# Tuning an antibody against an NlpC/P60 family protein

The target was an NlpC/P60 family protein from Veillonellaceae.

Target sequence: MRGVTKLLGTPFETMKCWQLVREVYKANGRILPDYPDIVIKGDKAYMEGQEPLRRINEPVEGCICAYALHSDEIDHVGIYLGENKIFHSKIGTGACIEKFSRYLPRLKGMYI

Starting antibody Fv, with each chain numbered sequentially: VH: QVQLEQSGAEVKKPGSSVKVSCKASGPNFSMLYISWVRQAPGQGLEWMGRILALFDIKNYAQKFQGRVTFTADKSTATSYMELRSLKSEDTAVYYCARGKGLSEFYLMAVWGLGTTVTVSS VL: DIVMTQSPLSLPVIPGEPASISCRSSQSLLDDDGTNLLDWYLQKPGQSPQLLIYLASKRASGVPDRFSGSGSGTDFTLTISRVEAEDVGVYYCLQSVNDETFTFGGGTKLEIK

All structures and outcomes here were predicted by computer, not measured.

## The light-chain loops and the CDR-H3 contact

With VL D33A/D99P in place, the antibody was predicted to perform far worse than the parent sequence. VL Asp33 had formed a salt bridge with the target's Arg106, while VL Asp99 only grazed Arg102. (Residues without VH or VL belong to the target.) The mutant could not be placed reliably, leaving the cause uncertain.

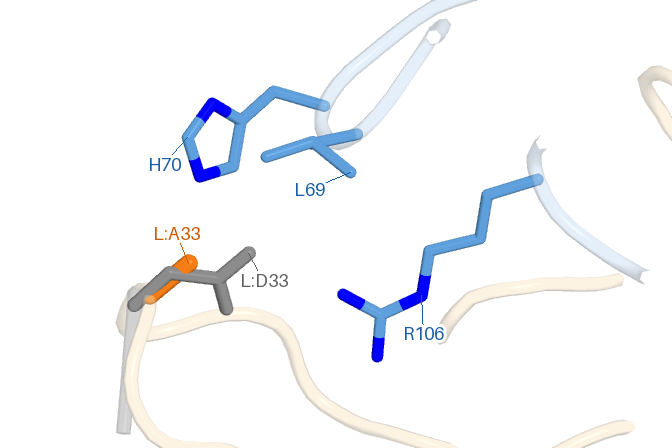
VL D33A near Leu69, His70 and Arg106, overlaid on the parent's pose, with the old side chain gray, the new one orange and target residues blue. Here and below, any dashes link polar atoms that lie close in one sampled model; only those that persist from model to model count as bonds in the text.

When VH F105E/L107K was made, predicted recognition deteriorated. VH Phe105 had rested against Pro105 and Arg106, and VH Leu107 against Pro105. Charged replacements may have spoiled this nonpolar packing, but no dependable pose emerged to show it.

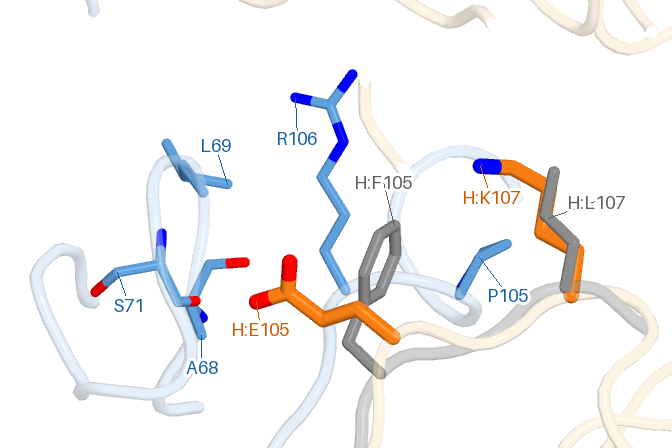
VH F105E/L107K near Pro105 and Arg106, overlaid on the parent's pose.

## CDR-H2 and CDR-L2

According to the prediction, VH L52Y/VL L55K made the antibody much worse at holding the target. VH Leu52 had nestled against Leu104, and VL Leu55 had brushed Leu69. Extra bulk or charge may have fitted poorly beside these leucines, though the mutant's position was unresolved.

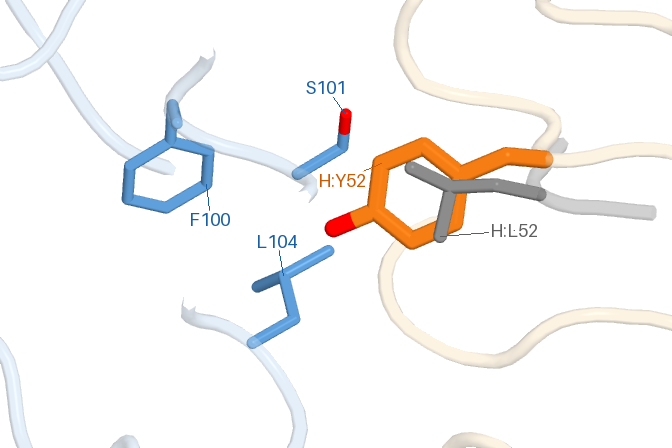
VH L52Y near Phe100, Ser101 and Leu104.

The VH L54P/VL K58R mutant had a far looser modelled hold than the parent sequence. VH Leu54 had lain against Pro59, while VL Lys58 hardly reached His70. Proline might have distorted CDR-H2, but again there was no trustworthy pose to inspect.

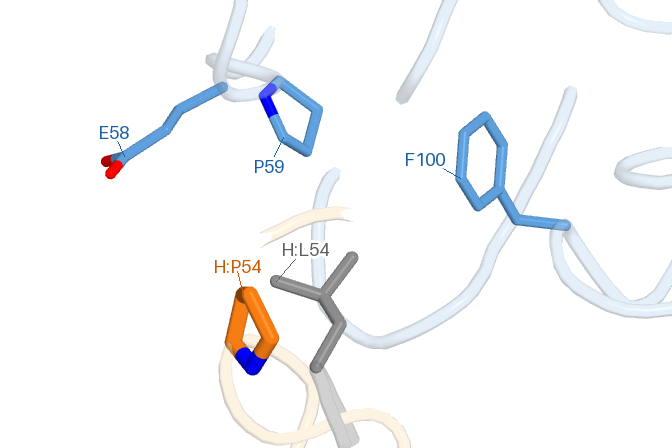
VH L54P near Glu58, Pro59 and Phe100.

## CDR-H3 and CDR-L1

From what the model said, VH S103G/VL T35V likely enhanced binding. VH Gly103 kept serine's backbone hydrogen bond to Lys108 and added one to Leu107's backbone, perhaps through glycine's flexibility. VL Val35 packed against His70, replacing threonine's hydrogen bond, and Arg102's salt bridge moved from VL Asp31 to VL Asp32. Both changes joined the parent sequence.

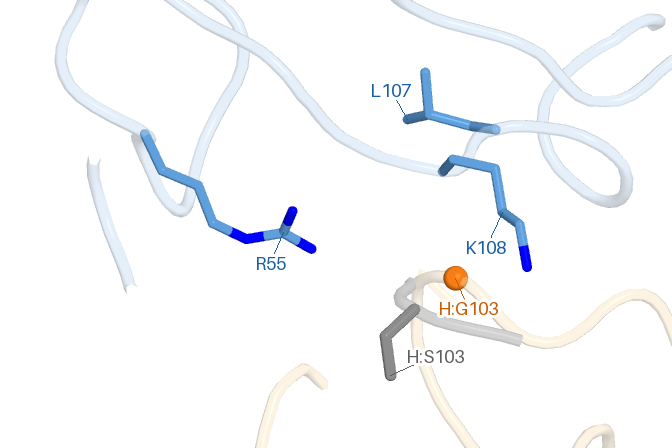
VH S103G near Arg55, Leu107 and Lys108.

VH L107D/VL D33F raised predicted affinity, and both changes were kept. VL Phe33 gave up the Arg106 salt bridge but retained a backbone hydrogen bond to His70 and settled among Leu69, His76, Lys90 and Tyr103. VH Asp107 still leaned on Pro105, as leucine had. The ring's broad packing was a plausible explanation, though it was not tested alone.

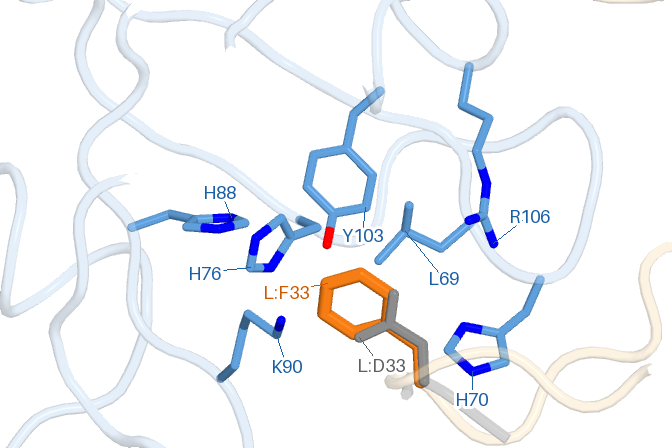
VL D33F among Leu69, His70, His76, His88, Lys90, Tyr103 and Arg106.

Carrying VL V35I/D99S, the antibody underperformed the parent sequence in the prediction. The larger VL Ile35 reached Leu69 as well as His70, while VL Ser99 lost aspartate's faint contacts with Lys99 and Arg102. VH Tyr33, VH Phe105 and VH Asp107 all came away from Pro105, which may have outweighed the local gain.

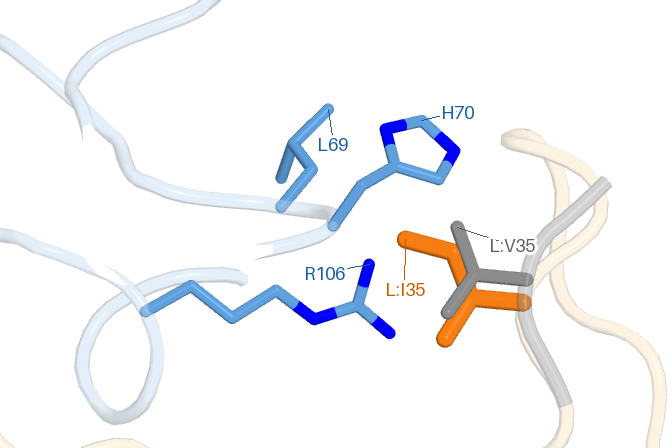
VL V35I near Leu69, His70 and Arg106.

With VL V35A/D99W, computed recognition continued essentially unaltered. VL Ala35 only skimmed His70, and VL Leu55 lost its packing there, but VL Trp99 spread against Lys99 and Arg102. Gain and loss may have cancelled, and the parent sequence stayed.

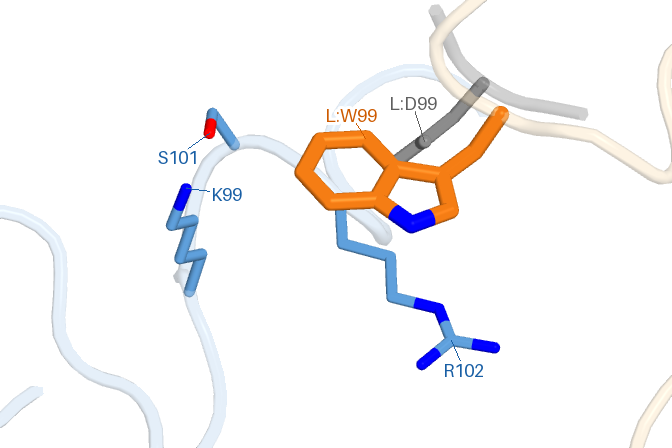
VL D99W near Lys99, Ser101 and Arg102.

## Around Lys90, Ser101 and Arg102

The prediction had VH I57N/VL D32Q holding the target less well. VL Asp32 had formed salt bridges with Lys90 and Arg102, despite the nearby Glu98; neutral glutamine offered only hydrogen bonds to Lys90 and Tyr103. VH Asn57, like isoleucine, scarcely reached Ser101, and VH Tyr33 lost its Ser101 and Pro105 contacts. The missing charge was a likely contributor.

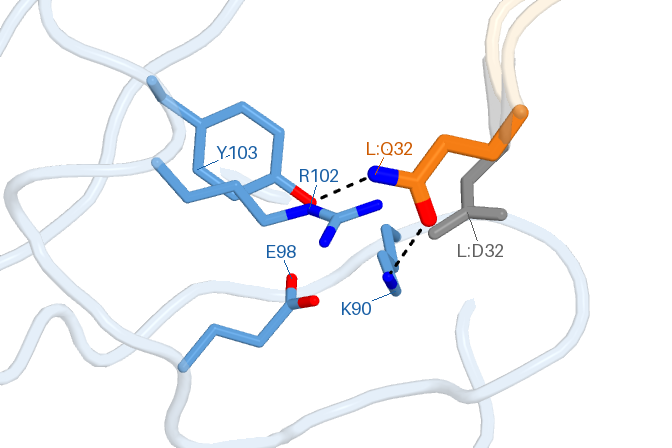
VL D32Q near Lys90, Glu98, Arg102 and Tyr103.

Judged against the parent sequence, VH I57Q/L102I had a firmer predicted hold. VH Gln57 hydrogen-bonded to Asn84 and Ser101, apparently supplying the reach that asparagine lacked and the polarity that isoleucine lacked. VH Ile102 packed against Leu107, which leucine had only brushed. Both changes were carried forward.

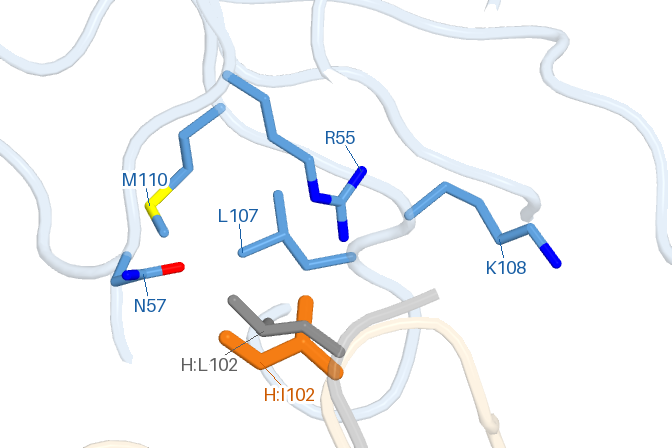
VH L102I near Arg55, Asn57, Leu107, Lys108 and Met110.

The model suggested that VL D32K/Y54E diminished binding. VL Lys32 hydrogen-bonded to Tyr103 but put a positive charge beside Lys90 and Arg102, where aspartate had made salt bridges. VL Glu54 lost tyrosine's hydrogen bond to Asp72. Both changes probably invited repulsion, and a new salt bridge from VL Lys58 to Asp72 did not compensate.

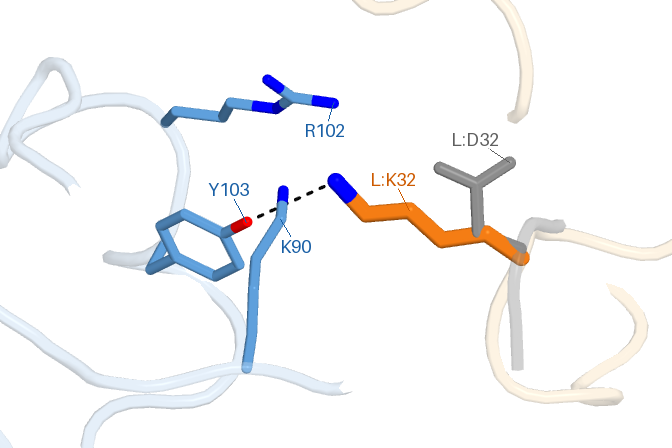
VL D32K near Lys90, Arg102 and Tyr103, with the parent overlaid on the mutant's pose.

## The patch around Leu69 and Tyr103

VH I102M/VL F33L was roughly neutral for predicted affinity and was not adopted. VL Leu33 still packed against Leu69, Lys90 and Tyr103, though it lost His76 and the His70 hydrogen bond. VH Met102 left Leu107, while VH Phe105 gained contact there. A nonaromatic hydrophobic side chain thus seemed adequate at VL 33.

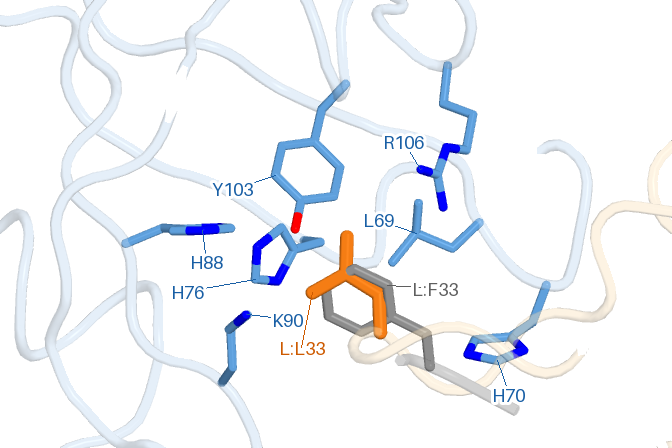
VL F33L near Leu69, His76, Lys90 and Tyr103.

With VH Q57I/VL F33D, the antibody fell behind the parent sequence in the model. VH Ile57 gave up the hydrogen bonds to Asn84 and Ser101. VL Asp33 regained the Arg106 salt bridge but surrendered the ring's packing, and VL Asp32 lost its grip on Lys90. The restored bridge was apparently poor compensation.

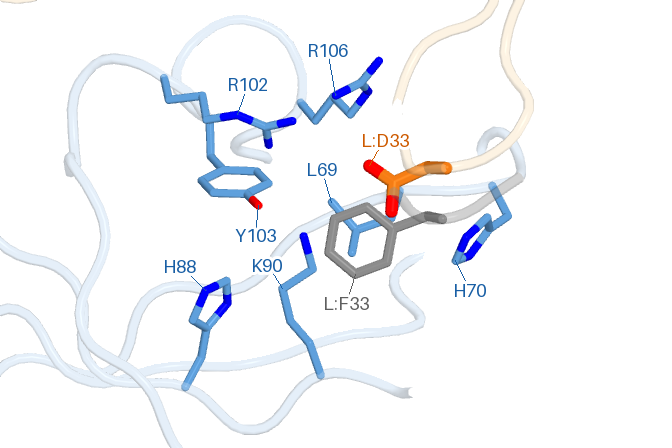
VL F33D near Leu69, Lys90, Tyr103 and Arg106.

## The acidic residues Glu58 and Asp72

Making VH S30D/VL Y54R improved predicted recognition, and both changes were kept. VL Arg54, a framework residue, replaced tyrosine's hydrogen bond to Asp72 with a salt bridge. VH Asp30 traded a hydrogen bond to Glu58 for a like-charge approach, so arginine seemed the likelier contributor. Elsewhere, VH Tyr33 and VH Phe105 gained packing on Leu104, and VH Phe105 took over contact with Leu107 from VH Ile102 and VH Gly103.

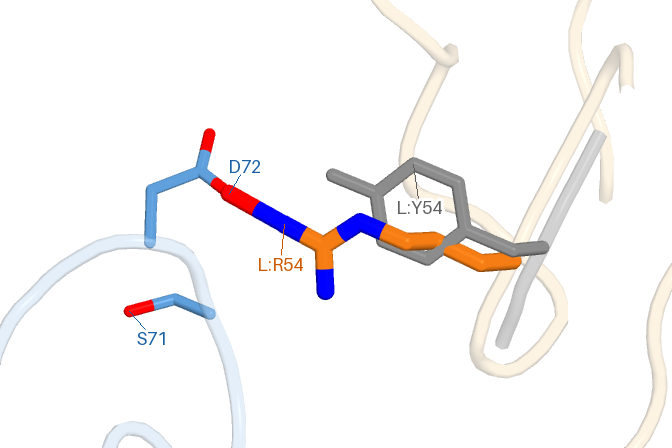
VL Y54R near Ser71 and Asp72.

## The resulting interface

The best design combined VH S30D/I57Q/L102I/S103G/L107D with VL D33F/T35V/Y54R. It was predicted to bind far better than the starting antibody, with a confidently modelled interface.

Final sequence: VH: QVQLEQSGAEVKKPGSSVKVSCKASGPNFDMLYISWVRQAPGQGLEWMGRILALFDQKNYAQKFQGRVTFTADKSTATSYMELRSLKSEDTAVYYCARGKGIGEFYDMAVWGLGTTVTVSS VL: DIVMTQSPLSLPVIPGEPASISCRSSQSLLDDFGVNLLDWYLQKPGQSPQLLIRLASKRASGVPDRFSGSGSGTDFTLTISRVEAEDVGVYYCLQSVNDETFTFGGGTKLEIK

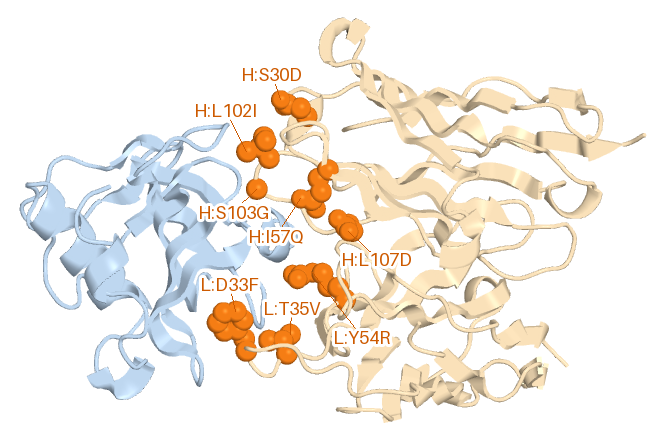
The whole final complex, with the target pale blue, the antibody pale orange and changed side chains as orange spheres.

## What this target wants

Every mutant paired two changes, so individual preferences remain inferences. In the light chain, the predictions favored phenylalanine or leucine at VL 33 against Leu69, Lys90 and Tyr103, and a modest side chain such as valine at VL 35 beside His70. They also favored complementary charges: aspartate at VL 32 for Lys90 and Arg102, and arginine at VL 54 for Asp72.

In the heavy chain, they favored glutamine at VH 57 to reach Asn84 and Ser101, and glycine at VH 103 near Lys108. VH Tyr33, Leu52, Leu54, Phe55 and Phe105 supplied packing across the target's Pro59, Phe100, Leu104 and Pro105.

The predictions argued against removing or reversing the charge at VL 32, putting an acid at VL 54, or loosening the packing on Pro105. Tyrosine at VH 52, proline at VH 54 and alanine at VL 33 each appeared in much poorer mutants and warrant caution, though their partner changes may share the blame.